Engineer: The target is a HIT domain-containing protein: MQYIDQIREDECFLCDAIGAESSQDAQNLVLWRTPYCFAICNRFPYTNGHLLIAPIEHKAELSDLTREELLGLFDAVCKMQLLLKSVMNPDGFNIGLNFGRAAGAGLLEHLHIHIVPRWEGDTNFMPVIGDAKVIPESLSALYRRLRQALEKDTGRG

The starting binder is a nanobody: EVQLVESGGGLVQPGGSLTLSCAASGFTVRISAMAWYRQAPGKKRELVAGIYVSGFTEYMDSVKGRFTISRDNAKNSVYLQMNSLRAEDTAVYYCAADPYLLRDEYAYWGQGTLVTVSS

Structure prediction before any mutation:
């Protein structure tokens, strides 16, 4: 079995993506930013629409989060889950975190929440970590669909 | 275009009740943080009640237990139930929306509805 990604502590793609200028968000798949957290499309999705929600700051433990970060993260998860539901109509979701390499955490020391849309029959007991799956939609096409829906729902559509 | 339209204000006796309504168009209330603010003459506008996307609510201390914020996602609307009204609740009440979840920065505001609590 192949793990998704093994990133050294001093190299964090989440920090790189959020630290880049916002003009690079489409290239970096950063879907949405707030003062406390952001949403990014996973380059190695389990299913189409697999998102990561992470704090802006590089924090490894849930206990490191401020009250504002906790509230912001959970509101972001709610917002993104509802966005995915409206755009893709999945049958359900897996939402959760992985800690430590045995749980399949691909990023060392930068906490993130997975949102994985699910359809009946999409796989038999797919592991939290695994090889990349064949996805029927390109990441750039998915990103554009989600951005368009997000802009419409916020009054920009 | 985005609009927030408040209604339900008026004159009420102390101890009375009112329900304020906020009808939203041009954005989706379900995925926005929503709030009620008020401004009395000569005072700064202050947060009265807020509701997060998650449904978690918060209230200023002086209204806690008397006021209830709620939303109806099917009607794209937000409400403020005000019970046990007092003279100090007299103010113009504003509906505010933060669809970007910037927190404490509301992008959209209504025109306001006047609540007068007087015997």

How does it sit?

Analyst: All structures and binding changes here are predictions, not measurements. Numbering is sequential along each chain, not by an antibody scheme. The binder's CDR1 loop lies against target Lys79, Leu82, Asp153 and Thr154, while CDR2 gathers around target Asp75 on a helix. CDR3 spans that helix, the target's Trp32 to Tyr36 stretch, and its tail at Thr154 and Arg156.

Engineer: Taking that as our working design, should the Ser54Asn, Tyr100Trp mutant bind worse?

Analyst: Yes, it is predicted to bind far worse. Binder Ser54 hydrogen-bonds to target Asp75, and binder Tyr100 to target Arg156. Both replacements are larger and might crowd those sites, but the mutant has no reliable pose to show it.

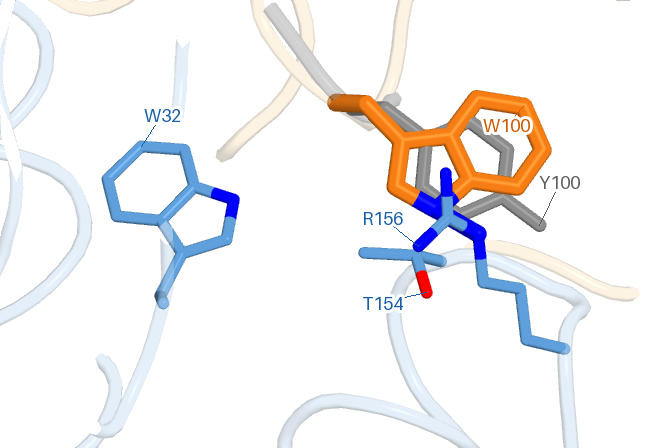
Tyr100Trp beside target Trp32, Thr154 and Arg156, with the old side chain gray, the new one orange and target residues blue. Dashes in these pictures mark polar contacts in a single prediction; the text follows the consensus of the predictions, so the two can differ.

Engineer: Would Tyr52Leu with Leu102Gln strengthen the grip?

Analyst: Yes, predicted binding strengthens, and both mutations enter the working design. Binder Leu52 rests against target Asp75, as the tyrosine does. At binder 102, glutamine trades leucine's contact with target Pro35 for a hydrogen bond to the backbone of target Arg33. An amide plausibly suits that exposed backbone, though neither mutation is tested alone.

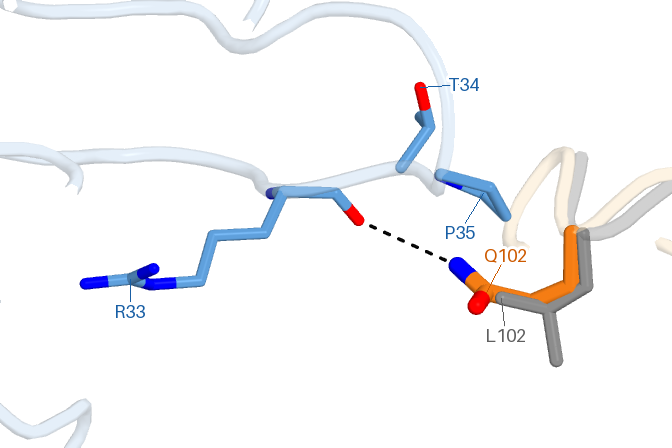
Leu102Gln beside target Arg33, Thr34 and Pro35.

Engineer: Before I order Leu52Asn with Pro99Tyr, does the pair hurt binding?

Analyst: Yes, predicted binding suffers badly. Binder Leu52 touches target Asp75, while binder Pro99 sits against target Thr154 and bonds through its backbone to target Lys79. No trustworthy pose emerges for the mutant. Proline's rigid ring may help shape CDR3.

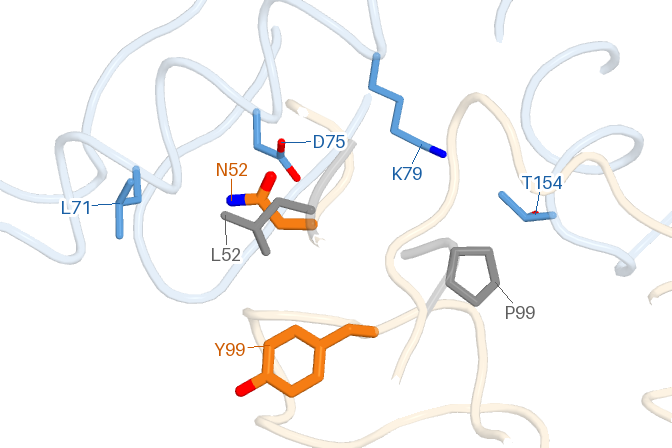
Pro99Tyr and Leu52Asn laid onto the working design's pose, with target Leu71, Asp75, Lys79 and Thr154.

Engineer: True or false: Leu52Asp with Tyr100His strengthens binding.

Analyst: False; computed binding gets much weaker. Aspartate would put a negative charge beside target Asp75, and histidine may not reproduce tyrosine's hydrogen bonds to target Thr154 and Arg156. Both ideas are inferences, since the mutant cannot be placed with confidence.

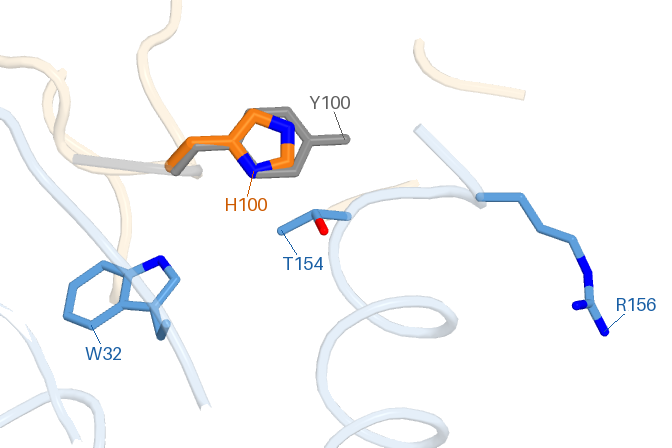
Tyr100His beside target Trp32, Thr154 and Arg156.

Engineer: I'm tempted to drop Ile31Thr with Tyr100Arg. Would I miss a better binder?

Analyst: Yes, keep it; it is predicted to bind better and becomes the working design. Binder Thr31 retains isoleucine's contacts with target Lys79 and Leu82, and its hydroxyl turns simple contact with target Asp153 into a hydrogen bond. Binder Arg100 still lies along target Thr154 and Arg156, losing the bond to Arg156 but gaining one from its own backbone to target Trp32. The pair comes out ahead despite bringing two arginines close.

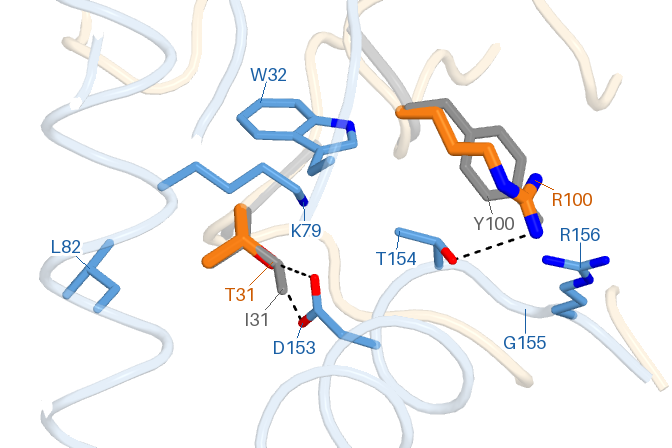
Tyr100Arg and Ile31Thr among target Trp32, Lys79, Leu82, Asp153, Thr154 and Arg156.

Engineer: Should Ser54Ala with Phe56Tyr bind worse than the working design?

Analyst: No, it is expected to bind about the same, so neither is adopted. Binder Ala54 loses serine's side-chain bond to target Asp75 but keeps the backbone one. Binder Tyr56 gives up phenylalanine's contact with target Leu71. Neither lost contact appears essential.

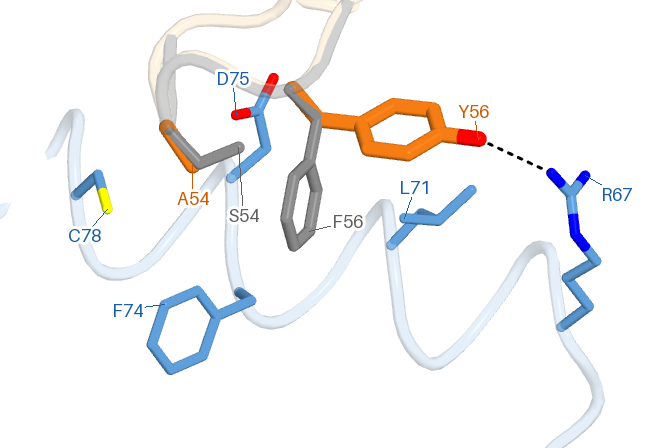
Ser54Ala and Phe56Tyr near target Leu71, Phe74, Asp75 and Cys78.

Engineer: Would Gly55Pro with Leu101Gly tighten the hold?

Analyst: No, the modelled grip weakens greatly, with no dependable pose. Binder Leu101 nestles among target Trp32, Asp75 and Lys79, and glycine removes that whole side chain. Binder Gly55 has no lasting target contact, but proline there could distort CDR2.

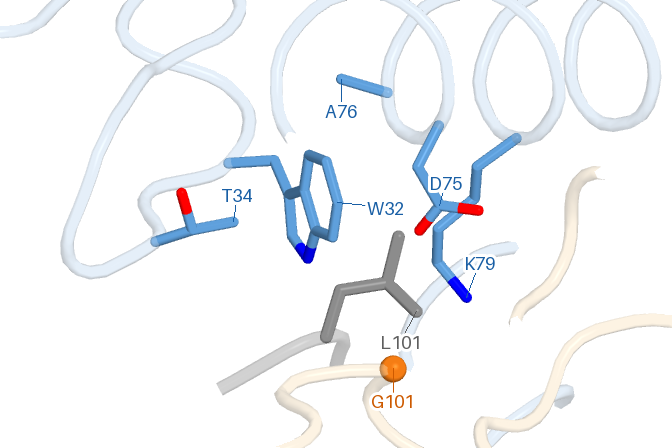
Leu101Gly among target Trp32, Thr34, Asp75, Ala76 and Lys79.

Engineer: Before Leu52Tyr with Gln102Phe goes on the order sheet, does it hurt?

Analyst: Yes, predicted binding suffers. Binder Tyr52 only grazes target Leu71 and Asp75, and binder Phe102 swaps the bond to target Arg33 for packing against target Thr34 and Pro35. Some contacts appear elsewhere, but binder Tyr108 loses its bond to target Thr154. This roughly reverses the earlier gain at the same two positions.

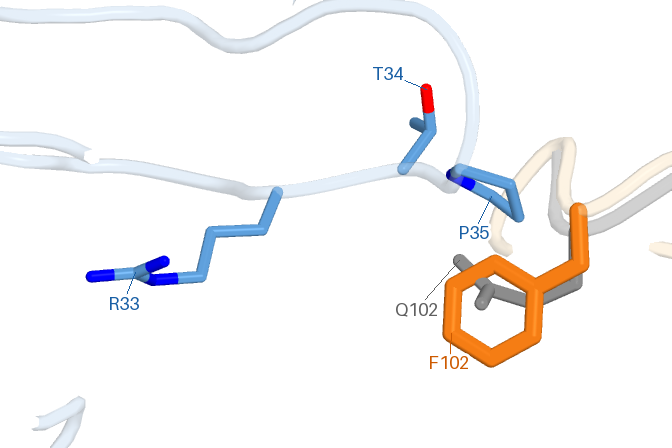
Gln102Phe beside target Arg33, Thr34 and Pro35.

Engineer: True or false: Phe27Thr with Gln102Trp improves binding.

Analyst: False; predicted binding is far weaker. Binder Thr27 bonds to target Asp153's backbone in place of phenylalanine's packing against target Thr154. Binder Trp102 leans on target Pro35, without the bond to Arg33. The backbone bonds from binder Thr28 to target Asp153 and binder Arg100 to target Trp32 also vanish, suggesting that both loops shift.

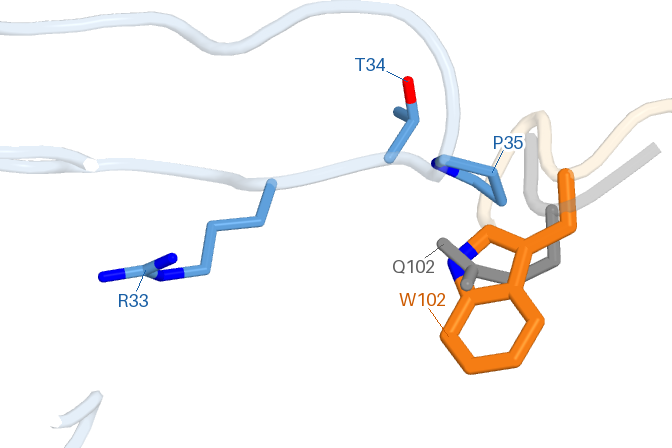
Gln102Trp beside target Arg33, Thr34 and Pro35.

Engineer: If I drop Arg30Phe with Pro99Tyr, do I miss a better binder?

Analyst: No, drop it; computed binding declines steeply. Binder Arg30 normally rests on target Leu82, and binder Pro99 on target Thr154, but the mutant's placement is uncertain. Both mutants with Pro99Tyr fare badly, which casts suspicion on it without isolating it.

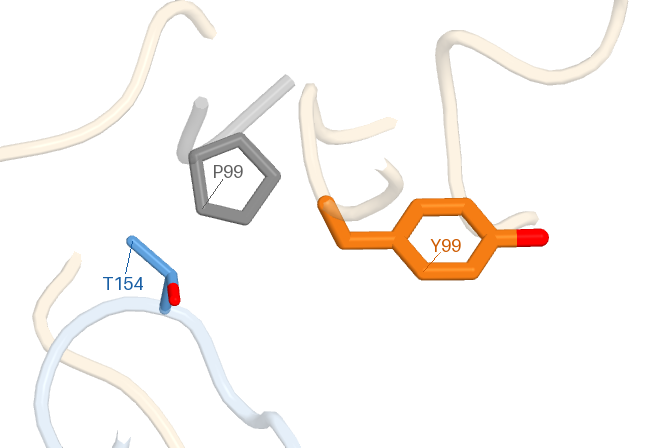
Pro99Tyr laid onto the working design's pose, beside target Thr154.

Engineer: Should Thr31Trp with Leu52Arg bind worse?

Analyst: Yes, far worse in the prediction. Binder Trp31 reaches target Leu83 and Ser86 but loses the hydrogen bond to target Asp153, while binder Arg52 gains a salt bridge to target Asp75. Meanwhile binder Thr28 and Val53 lose their backbone bonds to target Asp153 and Asp75, respectively. The added bulk may push the loops out of position.

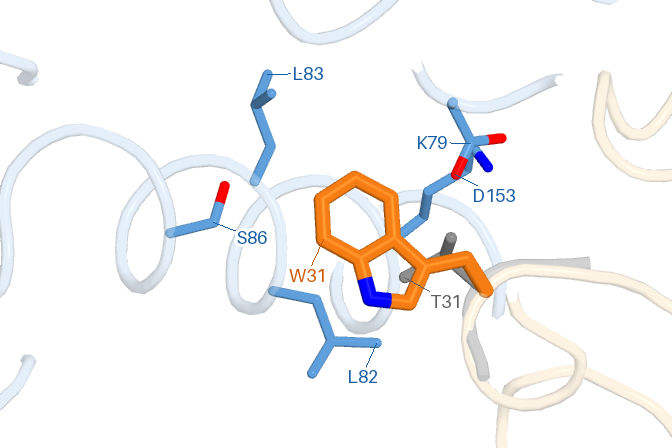
Thr31Trp among target Lys79, Leu82, Leu83, Ser86 and Asp153.

Engineer: Would Arg30Met with Thr31Tyr strengthen the grip?

Analyst: No, the predicted grip is much weaker. Both new residues still touch target Leu82, but binder Tyr31 lacks threonine's bond to target Asp153. Binder Thr28 loses both its bonds to that aspartate, and binder Phe27 leaves target Thr154. Again, a large ring at binder 31 accompanies lost CDR1 bonds.

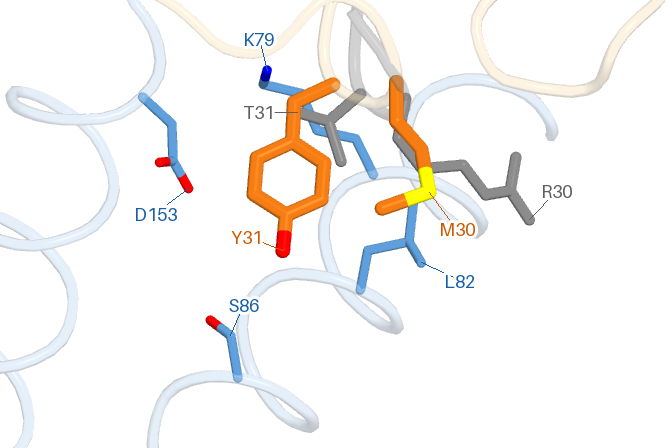
Thr31Tyr and Arg30Met near target Lys79, Leu82, Ser86 and Asp153.

Engineer: Before I order Phe27Ser with Tyr108Phe, does it harm binding?

Analyst: Yes, modelled binding suffers severely, and no convincing pose remains. Serine removes the ring lying against target Thr154. Phenylalanine removes the hydroxyl that bonds to the backbone of target Thr154 and Gly155. Either loss, or both, could loosen the hold on the target's tail.

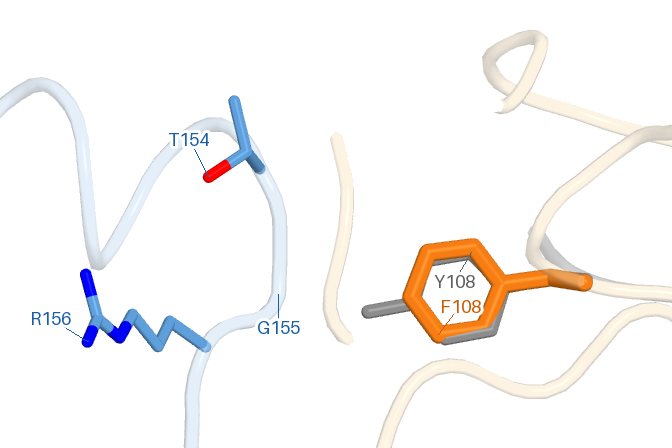
Tyr108Phe laid onto the working design's pose, with target Thr154, Gly155 and Arg156.

Engineer: True or false: Arg30Asp with Arg100Glu strengthens binding.

Analyst: False; binding is expected to be much weaker. Binder Glu100 replaces the like-charge pairing with a salt bridge to target Arg156, but lacks the backbone bond to target Trp32. Binder Asp30 hardly reaches target Leu82. The bonds from binder Thr31 to target Asp153 and binder Tyr108 to target Thr154 also disappear. Matching one charge apparently cannot offset all that.

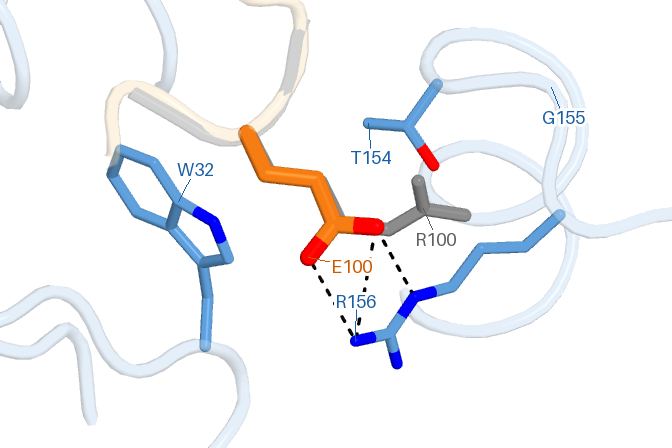
Arg100Glu beside target Trp32, Thr154, Gly155 and Arg156.

Engineer: Would dropping Leu52Thr with Arg100Asn cost me a better binder?

Analyst: No, predicted binding is about the same, and the working design stays. Binder Thr52 only brushes target Asp75, and binder Asn100 keeps just the packing against target Thr154. Binder Thr31 gains packing against target Lys79, while binder Val53 loses its bond to target Asp75. The contacts don't explain why these losses cost so little.

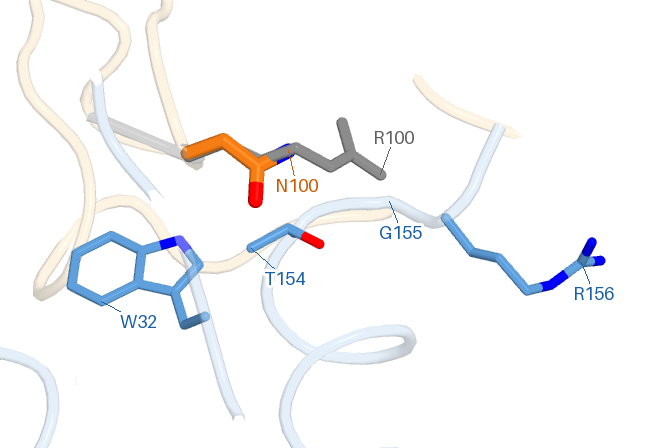
Arg100Asn beside target Trp32, Thr154, Gly155 and Arg156.

Engineer: Should Gln102Leu with Tyr108Leu bind worse?

Analyst: Yes, it is computed to bind far worse, with no reliable placement. Binder Gln102 bonds to the target backbone at Arg33, and binder Tyr108 does so at Thr154 and Gly155. Leucine side chains cannot make these hydrogen bonds, which is a likely reason.

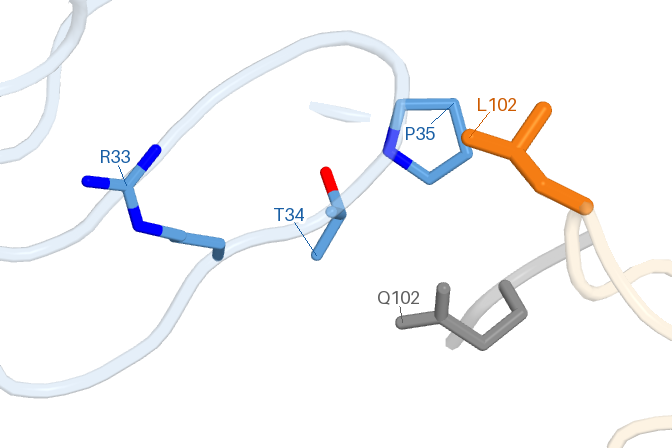
Gln102Leu laid onto the working design's pose, with target Arg33, Thr34 and Pro35.

Engineer: Would Thr31His with Pro99Leu improve the grip?

Analyst: No, predicted binding falls sharply. Binder Thr31 and Pro99 both hold target Lys79 through their backbones, and larger side chains might disturb that arrangement. The mutant's pose is too uncertain to confirm this.

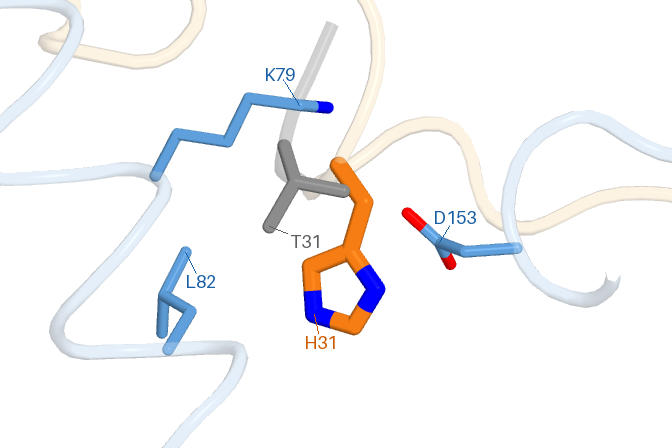
Thr31His beside target Lys79, Leu82 and Asp153.

Engineer: Before I order Ser54Ala with Ala107Asp, does it hurt binding?

Analyst: No, it is actually predicted to help, and both mutations join the working design. Binder Ala54 gives up the hydroxyl bond to target Asp75, keeps its backbone bond and settles against target Phe74. Binder 107 has no steady target contact before or after. Since Ser54Ala is neutral alongside Phe56Tyr, the new aspartate may contribute indirectly, but the contacts don't show how.

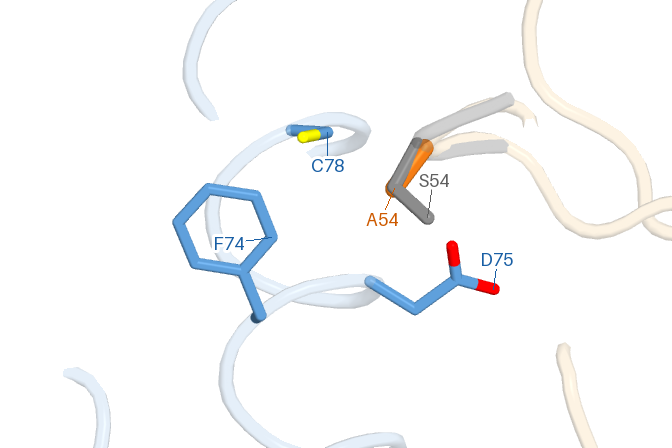
Ser54Ala beside target Phe74, Asp75 and Cys78.

Engineer: Which design is best overall?

Analyst: The one carrying Ile31Thr, Tyr52Leu, Ser54Ala, Tyr100Arg, Leu102Gln and Ala107Asp. It is predicted to bind far better than the start, with a confidently modelled interface: EVQLVESGGGLVQPGGSLTLSCAASGFTVRTSAMAWYRQAPGKKRELVAGILVAGFTEYMDSVKGRFTISRDNAKNSVYLQMNSLRAEDTAVYYCAADPRLQRDEYDYWGQGTLVTVSS

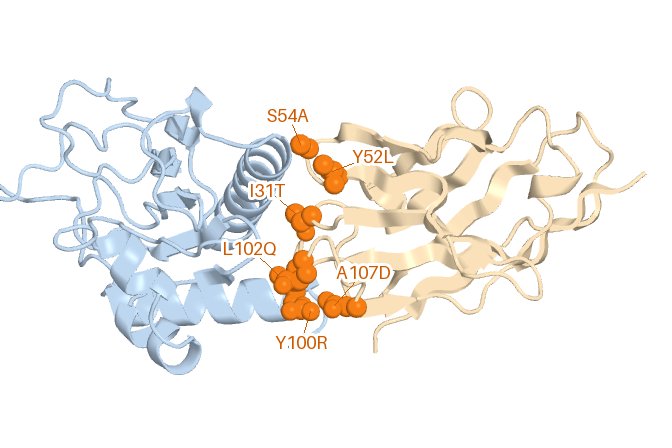
The whole final complex, with the target pale blue, the binder pale orange and side chains that differ from the start as orange spheres.

Engineer: So what does this target want from a binder?

Analyst: The predictions favor closely seated loops that keep their hydrogen bonds, though paired mutations leave individual credit uncertain. In CDR1, that means binder Phe27 against target Thr154, binder Arg30 on target Leu82, and small polar threonines at binder 28 and 31 bonding to target Asp153. In CDR2, they favor modest nonpolar side chains, binder Leu52, Val53 and Ala54, with the loop's backbone bonding to target Asp75.

In CDR3, they favor keeping binder Pro99 and Leu101 around target Lys79, with polar side chains that reach the target's backbone, as binder Gln102 and Tyr108 do. Binder 100 accepts arginine or asparagine, and binder 107 accepts aspartate.

They disfavor mutants with rings at binder 31, hydrophobic residues at 102, or replacements at 27, 30, 99, 101 or 108. Nor do they reward a new salt bridge or extra packing that comes with the loss of several existing hydrogen bonds.